# Pairing a minibinder with a MATH domain strand

An exposed protein strand poses a double chemical problem: its backbone needs hydrogen-bond partners, while its side chains, some oily and some charged, need compatible neighbours. Here that strand belongs to a MATH domain-containing protein from Salix, and the binder has 82 residues.

Target sequence: MLFIPSAIKNKWGFPQMLSLSIFNNASNGYLIGDSCVFGVEVFVIKNEGKGELFSMIKDPSDVTFTWEVQKFSELTKEFYYSQVYLAGRHQWKLKLFPNGNTKQKGKHLSLYLGLDDRTKFHAGWELFVEFTLRIRDQVRSHHHEKTSEFT

Starting binder: DRRLAAELLRKLGYPGYVRLLPEGQVLVRFRFRDSPYAVEYRPLSGEFTRRAMDRLADLILANVEAVAATGKNVEIFTPRPN

Modelled complex:
Amino acid sequence: MLFIPSAIKNKWGFPQMLSLSIFNNASNGYLIGDSCVFGVEVFVIKNEGKGELFSMIKDPSDVTFTWEVQKFSELTKEFYYSQVYLAGRHQWKLKLFPNGNTKQKGKHLSLYLGLDDRTKFHAGWELFVEFTLRIRDQVRSHHHEKTSEFT
Amino acid sequence: DRRLAAELLRKLGYPGYVRLLPEGQVLVRFRFRDSPYAVEYRPLSGEFTRRAMDRLADLILANVEAVAATGKNVEIFTPRPN
Repeated sequence: MLFIPSAIKNKWGFPQMLSLSIFNNASNGYLIGDSCVFGVEVFVIKNEGKGELFSMIKDPSDVTFTWEVQKFSELTKEFYYSQVYLAGRHQWKLKLFPNGNTKQKGKHLSLYLGLDDRTKFHAGWELFVEFTLRIRDQVRSHHHEKTSEFT
Repeated sequence: DRRLAAELLRKLGYPGYVRLLPEGQVLVRFRFRDSPYAVEYRPLSGEFTRRAMDRLADLILANVEAVAATGKNVEIFTPRPN
């Protein structure tokens, strides 16, 4: 049986989300007018107790969160957070390293999904999460996407 | 099963799609009277069987008009016996 470290991981994503050379090339459609759009889709497998669960939501604005970032060339901090959004009854936010995290500095844009309220779920409840991070192709809708999962 | 997902959409009669997730969970997206809806379902059995599909269809059809009229979201949890 593998031992899982006691440190609580609250961030998942891609240090090499997209190379900056590709991202900065305007013909690829990701960065237009110094503006870009990041997105995420989150699918949560709820384990809130044993039983049948049904939910229905009208006008679900929380299925796809988008984060428009303007004046990208003026982003000088190591990382930035998006606003918090709700999906699967949990609070999420994006973390962007516009010039890459430590290993990716100057090479890749790094993008992560953060869980803001992990400490609020009850004992015996587990989350299985599948998520897709997206950089919008603002011209041809050939978006750049990467998918991962965690528990 | 993708056949069950397609059959669910036919039973509903609404344009939409179904995403099958691990542990038998199902996400349904559909449009009803020009509004989008999201449904999340976890079957009691833990598998998306024909019985689960029929149950989900019944739940959607039983609730969609009320949710459309009131705008109040619905969440129904039925505990597992024992």

At the start, binder strands 3 and 4 make backbone hydrogen bonds along the target stretch from Glu52 to Asp59, while helix 2 covers target Phe54 and Met56. All structures and binding effects here are computed, and none is measured.

Each candidate is compared with the template, the best design so far. Residues belong to the binder unless marked as the target's.

## Phe77 to Tyr

Is the Phe77 to Tyr candidate an improvement over the template?

Result: No, predicted binding is on par. In strand 4, Phe77 lies against target Lys50, Gly51 and Leu53. Tyrosine adds a hydrogen bond to the Gly51 backbone but gives up the other packing, apparently an even trade. The template stays.

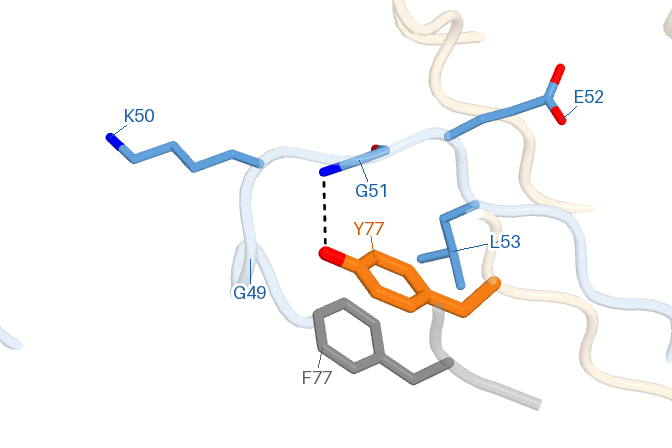
Phe77 to Tyr beside target Lys50, Gly51 and Leu53, with the old side chain gray, the new one orange and the target blue. These views use one predicted model apiece and draw its polar contacts as dashes; the text follows the consensus of the predictions, so the two can differ.

## Leu59 to Ile and Asn73 to Ile

How should Leu59 to Ile with Asn73 to Ile rank against the template?

Result: Level in predicted binding, so neither is kept. Ile59, in helix 2, preserves the oily contact with target Phe54. Loop residue 73 still touches target Ile57 but loses its hydrogen bond to the target Lys58 backbone.

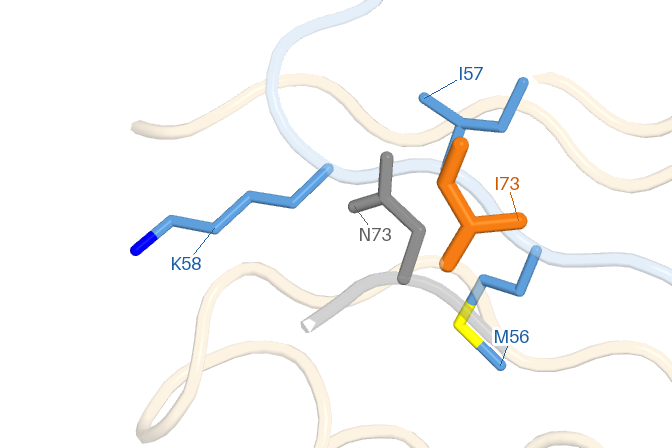
Asn73 to Ile beside target Met56, Ile57 and Lys58.

## Ile76 to Lys

How, does Ile76 to Lys change binding?

Result: It leaves predicted binding as is, and Ile76 stays. Lysine loses the packing against target Phe54 but retains the backbone hydrogen bond to it, suggesting that this strand 4 position works mainly through its backbone.

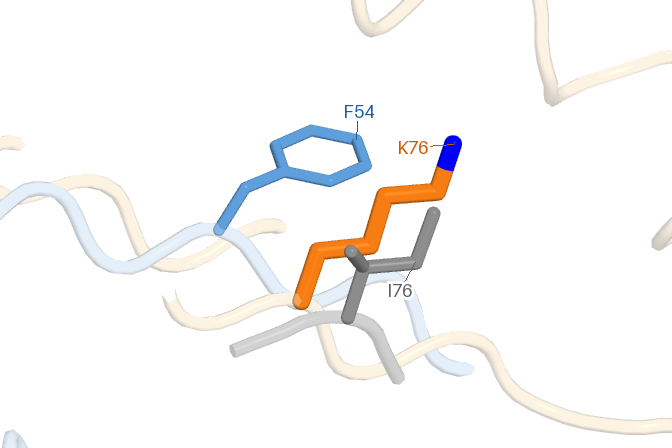
Ile76 to Lys beside target Phe54.

## Ile76 to Tyr

What verdict would you give Ile76 to Tyr?

Result: Neutral; computed binding is flat, and the template stands. Tyrosine keeps both the backbone bond and the packing with target Phe54, so a larger ring seems to offer nothing extra.

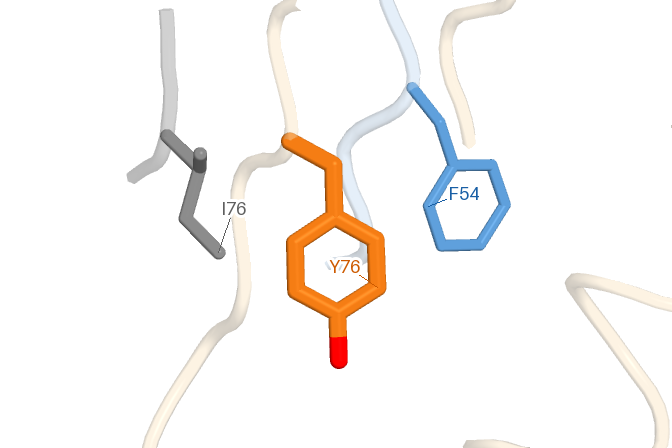
Ile76 to Tyr next to target Phe54.

## Glu40 to Tyr

Does Glu40 to Tyr leave binding intact?

Result: Yes, and it is predicted to improve it. In strand 3, Glu40 offers only a backbone hydrogen bond to target Ser55. Tyrosine keeps that, settles against target Ile45, Asn47, Leu53 and Phe128, and hydrogen-bonds to Asn47.

The ring probably helps by covering an oily patch that glutamate suits poorly. Elsewhere, Arg29 gains a salt bridge to target Glu130. This candidate becomes the template.

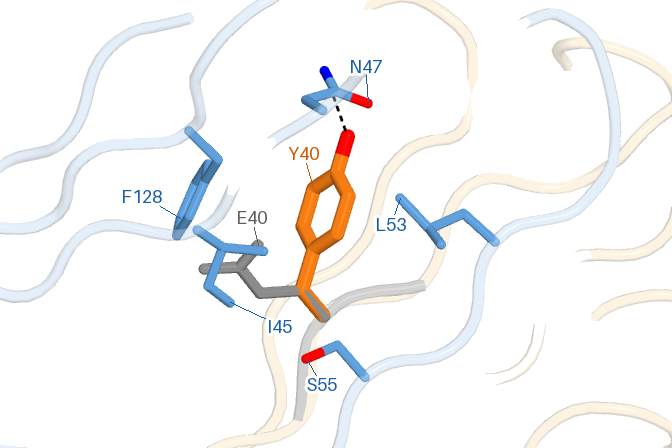
Glu40 to Tyr among target Ile45, Asn47, Leu53, Ser55 and Phe128, with the old binder laid onto the new pose.

## Glu23 to Ile and Arg42 to Glu

Does Glu23 to Ile with Arg42 to Glu improve on the template?

Result: No, it is a predicted step backward, and both are dropped. Loop residue 23 gains a contact with target Asn47. In strand 3, however, Glu42 lacks arginine's hydrogen bonds to target Asn47 and Gly51, and Tyr40 stops packing against target Asn47 and Phe128. Losing arginine's hydrogen-bond donors may be the cost, though neither replacement is tested alone.

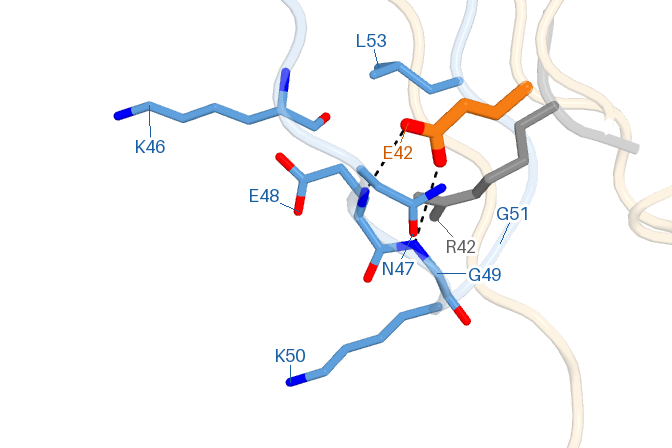
Arg42 to Glu beside target Asn47, Glu48, Gly49, Gly51 and Leu53.

## Tyr41 to His and Asn73 to Lys

Where should Tyr41 to His with Asn73 to Lys rank?

Result: Level with the template in modelled binding, so neither carries forward. Histidine, another polar ring, reproduces tyrosine's contacts from strand 3, hydrogen-bonding to target Glu52 and touching target Phe54. Lys73 stays against target Ile57 without asparagine's bond to the target Lys58 backbone.

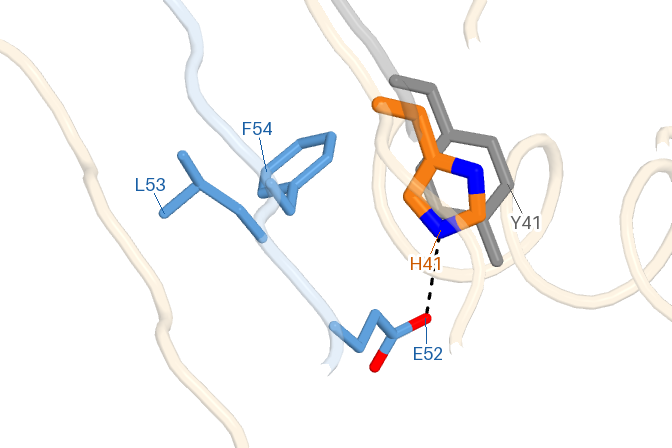
Tyr41 to His beside target Glu52, Leu53 and Phe54.

## Leu21 to Tyr and Pro22 to Lys

How do Leu21 to Tyr and Pro22 to Lys change binding?

Result: They boost predicted binding, and both enter the template. In strand 1, Tyr21 retains leucine's packing against target Phe128 and Glu149 and adds a hydrogen bond to target Glu130. Residue 22 has no lasting target contact before or after. The new bond is a plausible cause, but this pair cannot separate the two replacements.

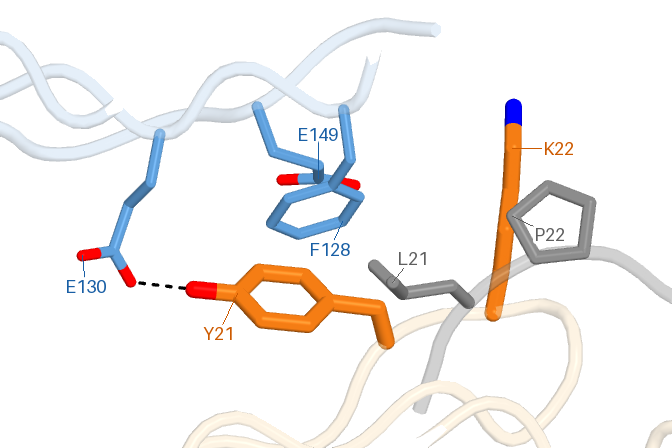
Leu21 to Tyr and Pro22 to Lys, with target Phe128, Glu130 and Glu149.

## Phe77 to Tyr on the current template

What is your verdict on Phe77 to Tyr in this new setting?

Result: Neutral; predicted binding is flat again, and Phe77 stays. Tyrosine gains the hydrogen bond to the target Gly51 backbone while losing contact with target Lys50, changes that may offset each other.

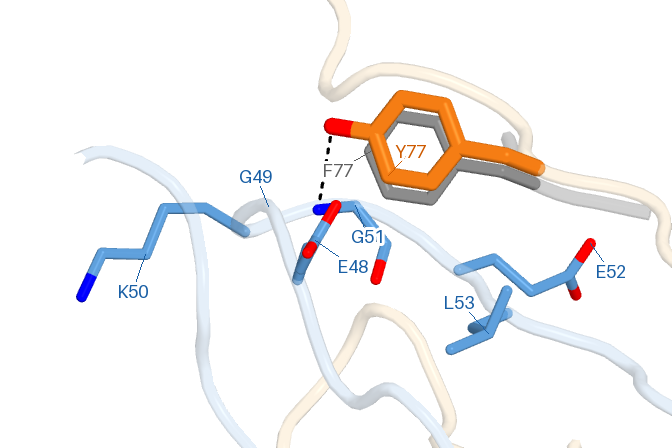
Phe77 to Tyr along the target stretch from Glu48 to Leu53.

## Glu75 to Phe

Does Glu75 to Phe leave binding intact?

Result: Yes, computed binding is essentially untouched. Either side chain rests on target Leu53 from strand 4, and the ring finds no additional partner. The template keeps Glu75.

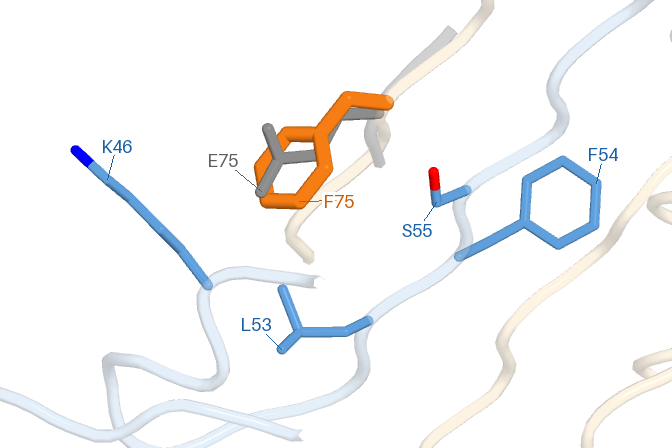
Glu75 to Phe near target Lys46, Leu53, Phe54 and Ser55.

## Ile76 to Leu and Arg80 to Gln

Is Ile76 to Leu with Arg80 to Gln an improvement?

Result: No, the prediction is on par, and neither is adopted. Leucine meets target Phe54 just as isoleucine does. Loop residue 80 keeps its backbone bond to target Lys50 and now also leans against it.

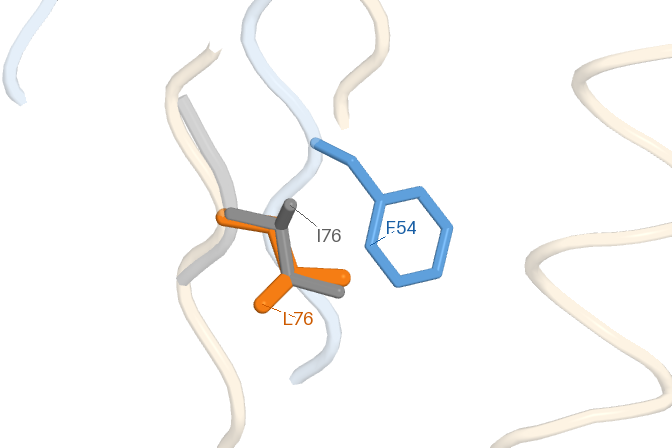
Ile76 to Leu beside target Phe54.

## Leu27 to Gln and Arg42 to Ala

How should Leu27 to Gln with Arg42 to Ala rank?

Result: Far below the template in predicted binding, so both are discarded. Alanine keeps the backbone pairing with target Leu53 but cannot supply arginine's hydrogen bonds to target Asn47, Glu48, Gly49 and Gly51.

In strand 2, Gln27 still touches target Phe43 and now hydrogen-bonds to target Glu130, which loses its salt bridge to binder Arg29. Either replacement, or both, could be responsible.

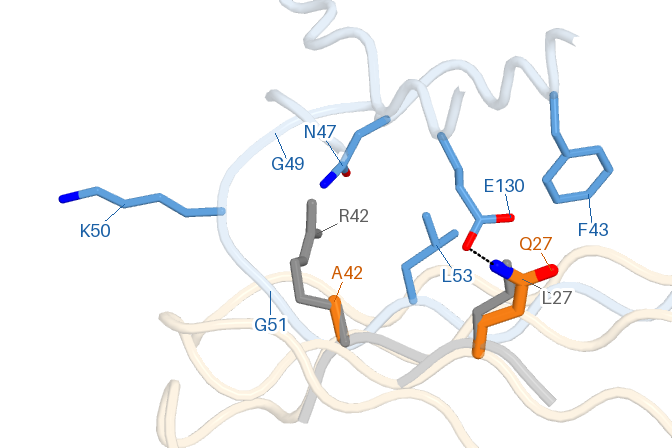
Arg42 to Ala and Leu27 to Gln, with target Phe43, Asn47, Gly49, Gly51, Leu53 and Glu130.

## Gln25 to Arg

What does Gln25 to Arg do to binding?

Result: It raises predicted binding, and Arg25 joins the template. From strand 2, glutamine only grazes target Thr151. Arginine lies against target Phe128 and Thr151 and forms a salt bridge with target Glu126, which also gains a hydrogen bond from binder Tyr40. A long, positively tipped side chain seems to suit this aromatic and acidic surface.

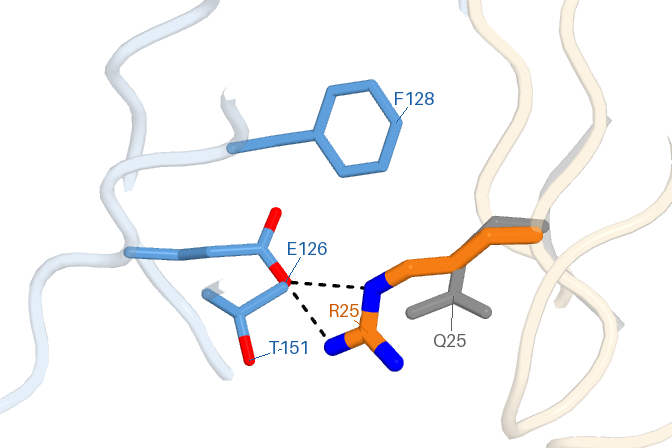
Gln25 to Arg beside target Glu126, Phe128 and Thr151.

## Leu27 to Glu

What verdict would you give Leu27 to Glu?

Result: Unfavourable; predicted binding falls sharply, and Leu27 stays. Leucine fits against target Phe43 and Glu130. Glutamate still reaches the ring but brings a negative charge close to target Glu130, and the salt bridge from Arg29 disappears. Repulsion is a likely cause, perhaps compounded by putting a charged group where an oily one fits.

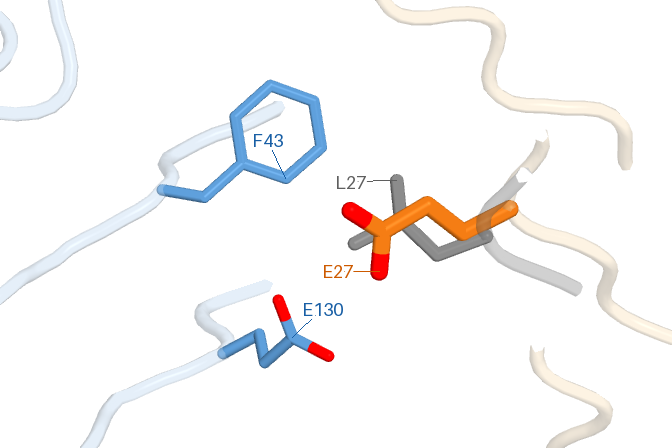
Leu27 to Glu beside target Phe43 and Glu130.

## Tyr21 to Phe

Does Tyr21 to Phe leave binding intact?

Result: No, it severely impairs modelled binding and is dropped. The ring still meets target Phe128 and Glu149, but the hydrogen bond and packing with target Glu130 vanish, and Arg25 leaves target Phe128. Since only a hydroxyl is removed, its bond appears to matter greatly.

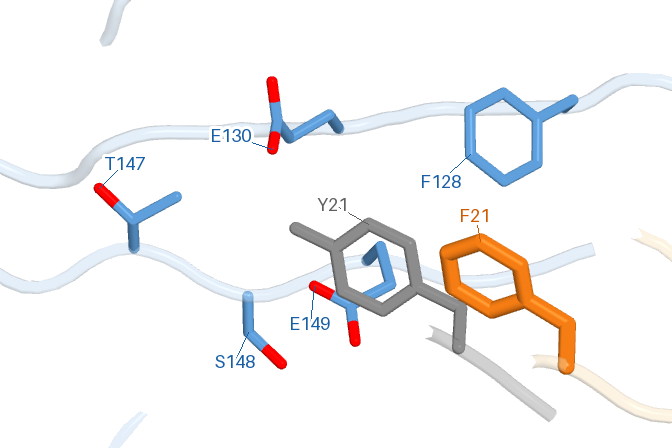
Tyr21 to Phe near target Phe128, Glu130 and Glu149.

## Tyr21 to Leu

Is Tyr21 to Leu an improvement over the template?

Result: No, it is a predicted step backward, and Tyr21 stays. Leucine also touches target Phe128 and Glu149 without bonding to target Glu130. Because Lys22 remains, this reversal supports tyrosine's role in the earlier paired gain.

The contacts do not settle why leucine costs less than phenylalanine, though a new salt bridge from Arg19 to target Glu149 may compensate.

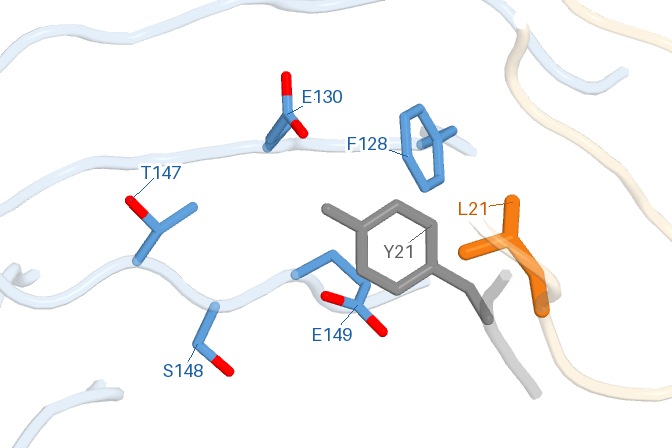
Tyr21 to Leu near target Phe128, Glu130 and Glu149.

## Arg80 to Glu

Where should Arg80 to Glu rank against the template?

Result: Level in predicted binding, so Arg80 stays. Arginine merely brushes target Lys50 and Gly51. Glutamate rests against that lysine without forming a salt bridge, which may explain why reversing the charge matters so little.

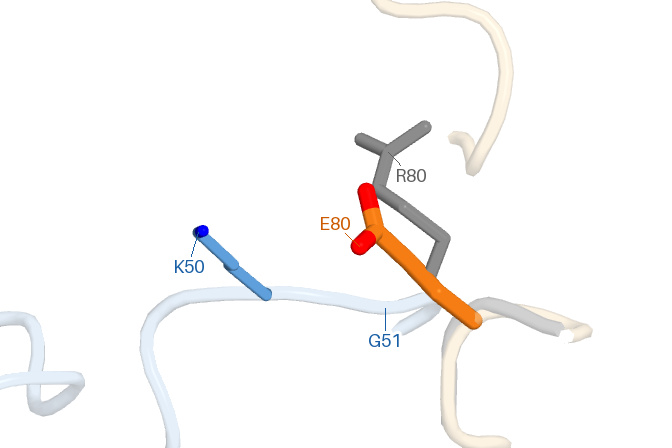
Arg80 to Glu beside target Lys50 and Gly51.

## What this target wants from a binder

The best design carries Leu21 to Tyr, Pro22 to Lys, Gln25 to Arg and Glu40 to Tyr. It is predicted to bind far better than the start, and its interface is modelled with confidence.

Final binder: DRRLAAELLRKLGYPGYVRLYKEGRVLVRFRFRDSPYAVYYRPLSGEFTRRAMDRLADLILANVEAVAATGKNVEIFTPRPN

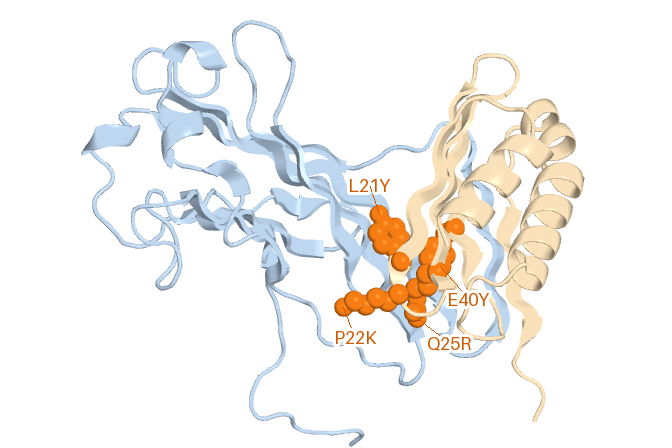
The final complex, with the target pale blue, the binder pale orange and side chains that differ from the start as orange spheres.

The predictions favour building on the pairing of strands 3 and 4 with the target backbone, with oily helix 2 residues covering target Phe54 and Met56. The gains lie around target Phe128 and its acidic neighbours, where side chains both pack and make a polar bond: tyrosine at 21 for target Glu130, arginine at 25 for target Glu126, and tyrosine at 40 across target Ile45, Leu53 and Phe128.

They also favour keeping oily Leu27 against target Phe43 and probably Arg42 as a donor to the target backbone, although position 42 is only tested in pairs. The replacements tried at 41, 59, 73, 75, 76, 77 and 80 are tolerated without predicted benefit. The clearest things to avoid are a negative charge at 27, next to target Glu130, and the loss of the Tyr21 hydroxyl.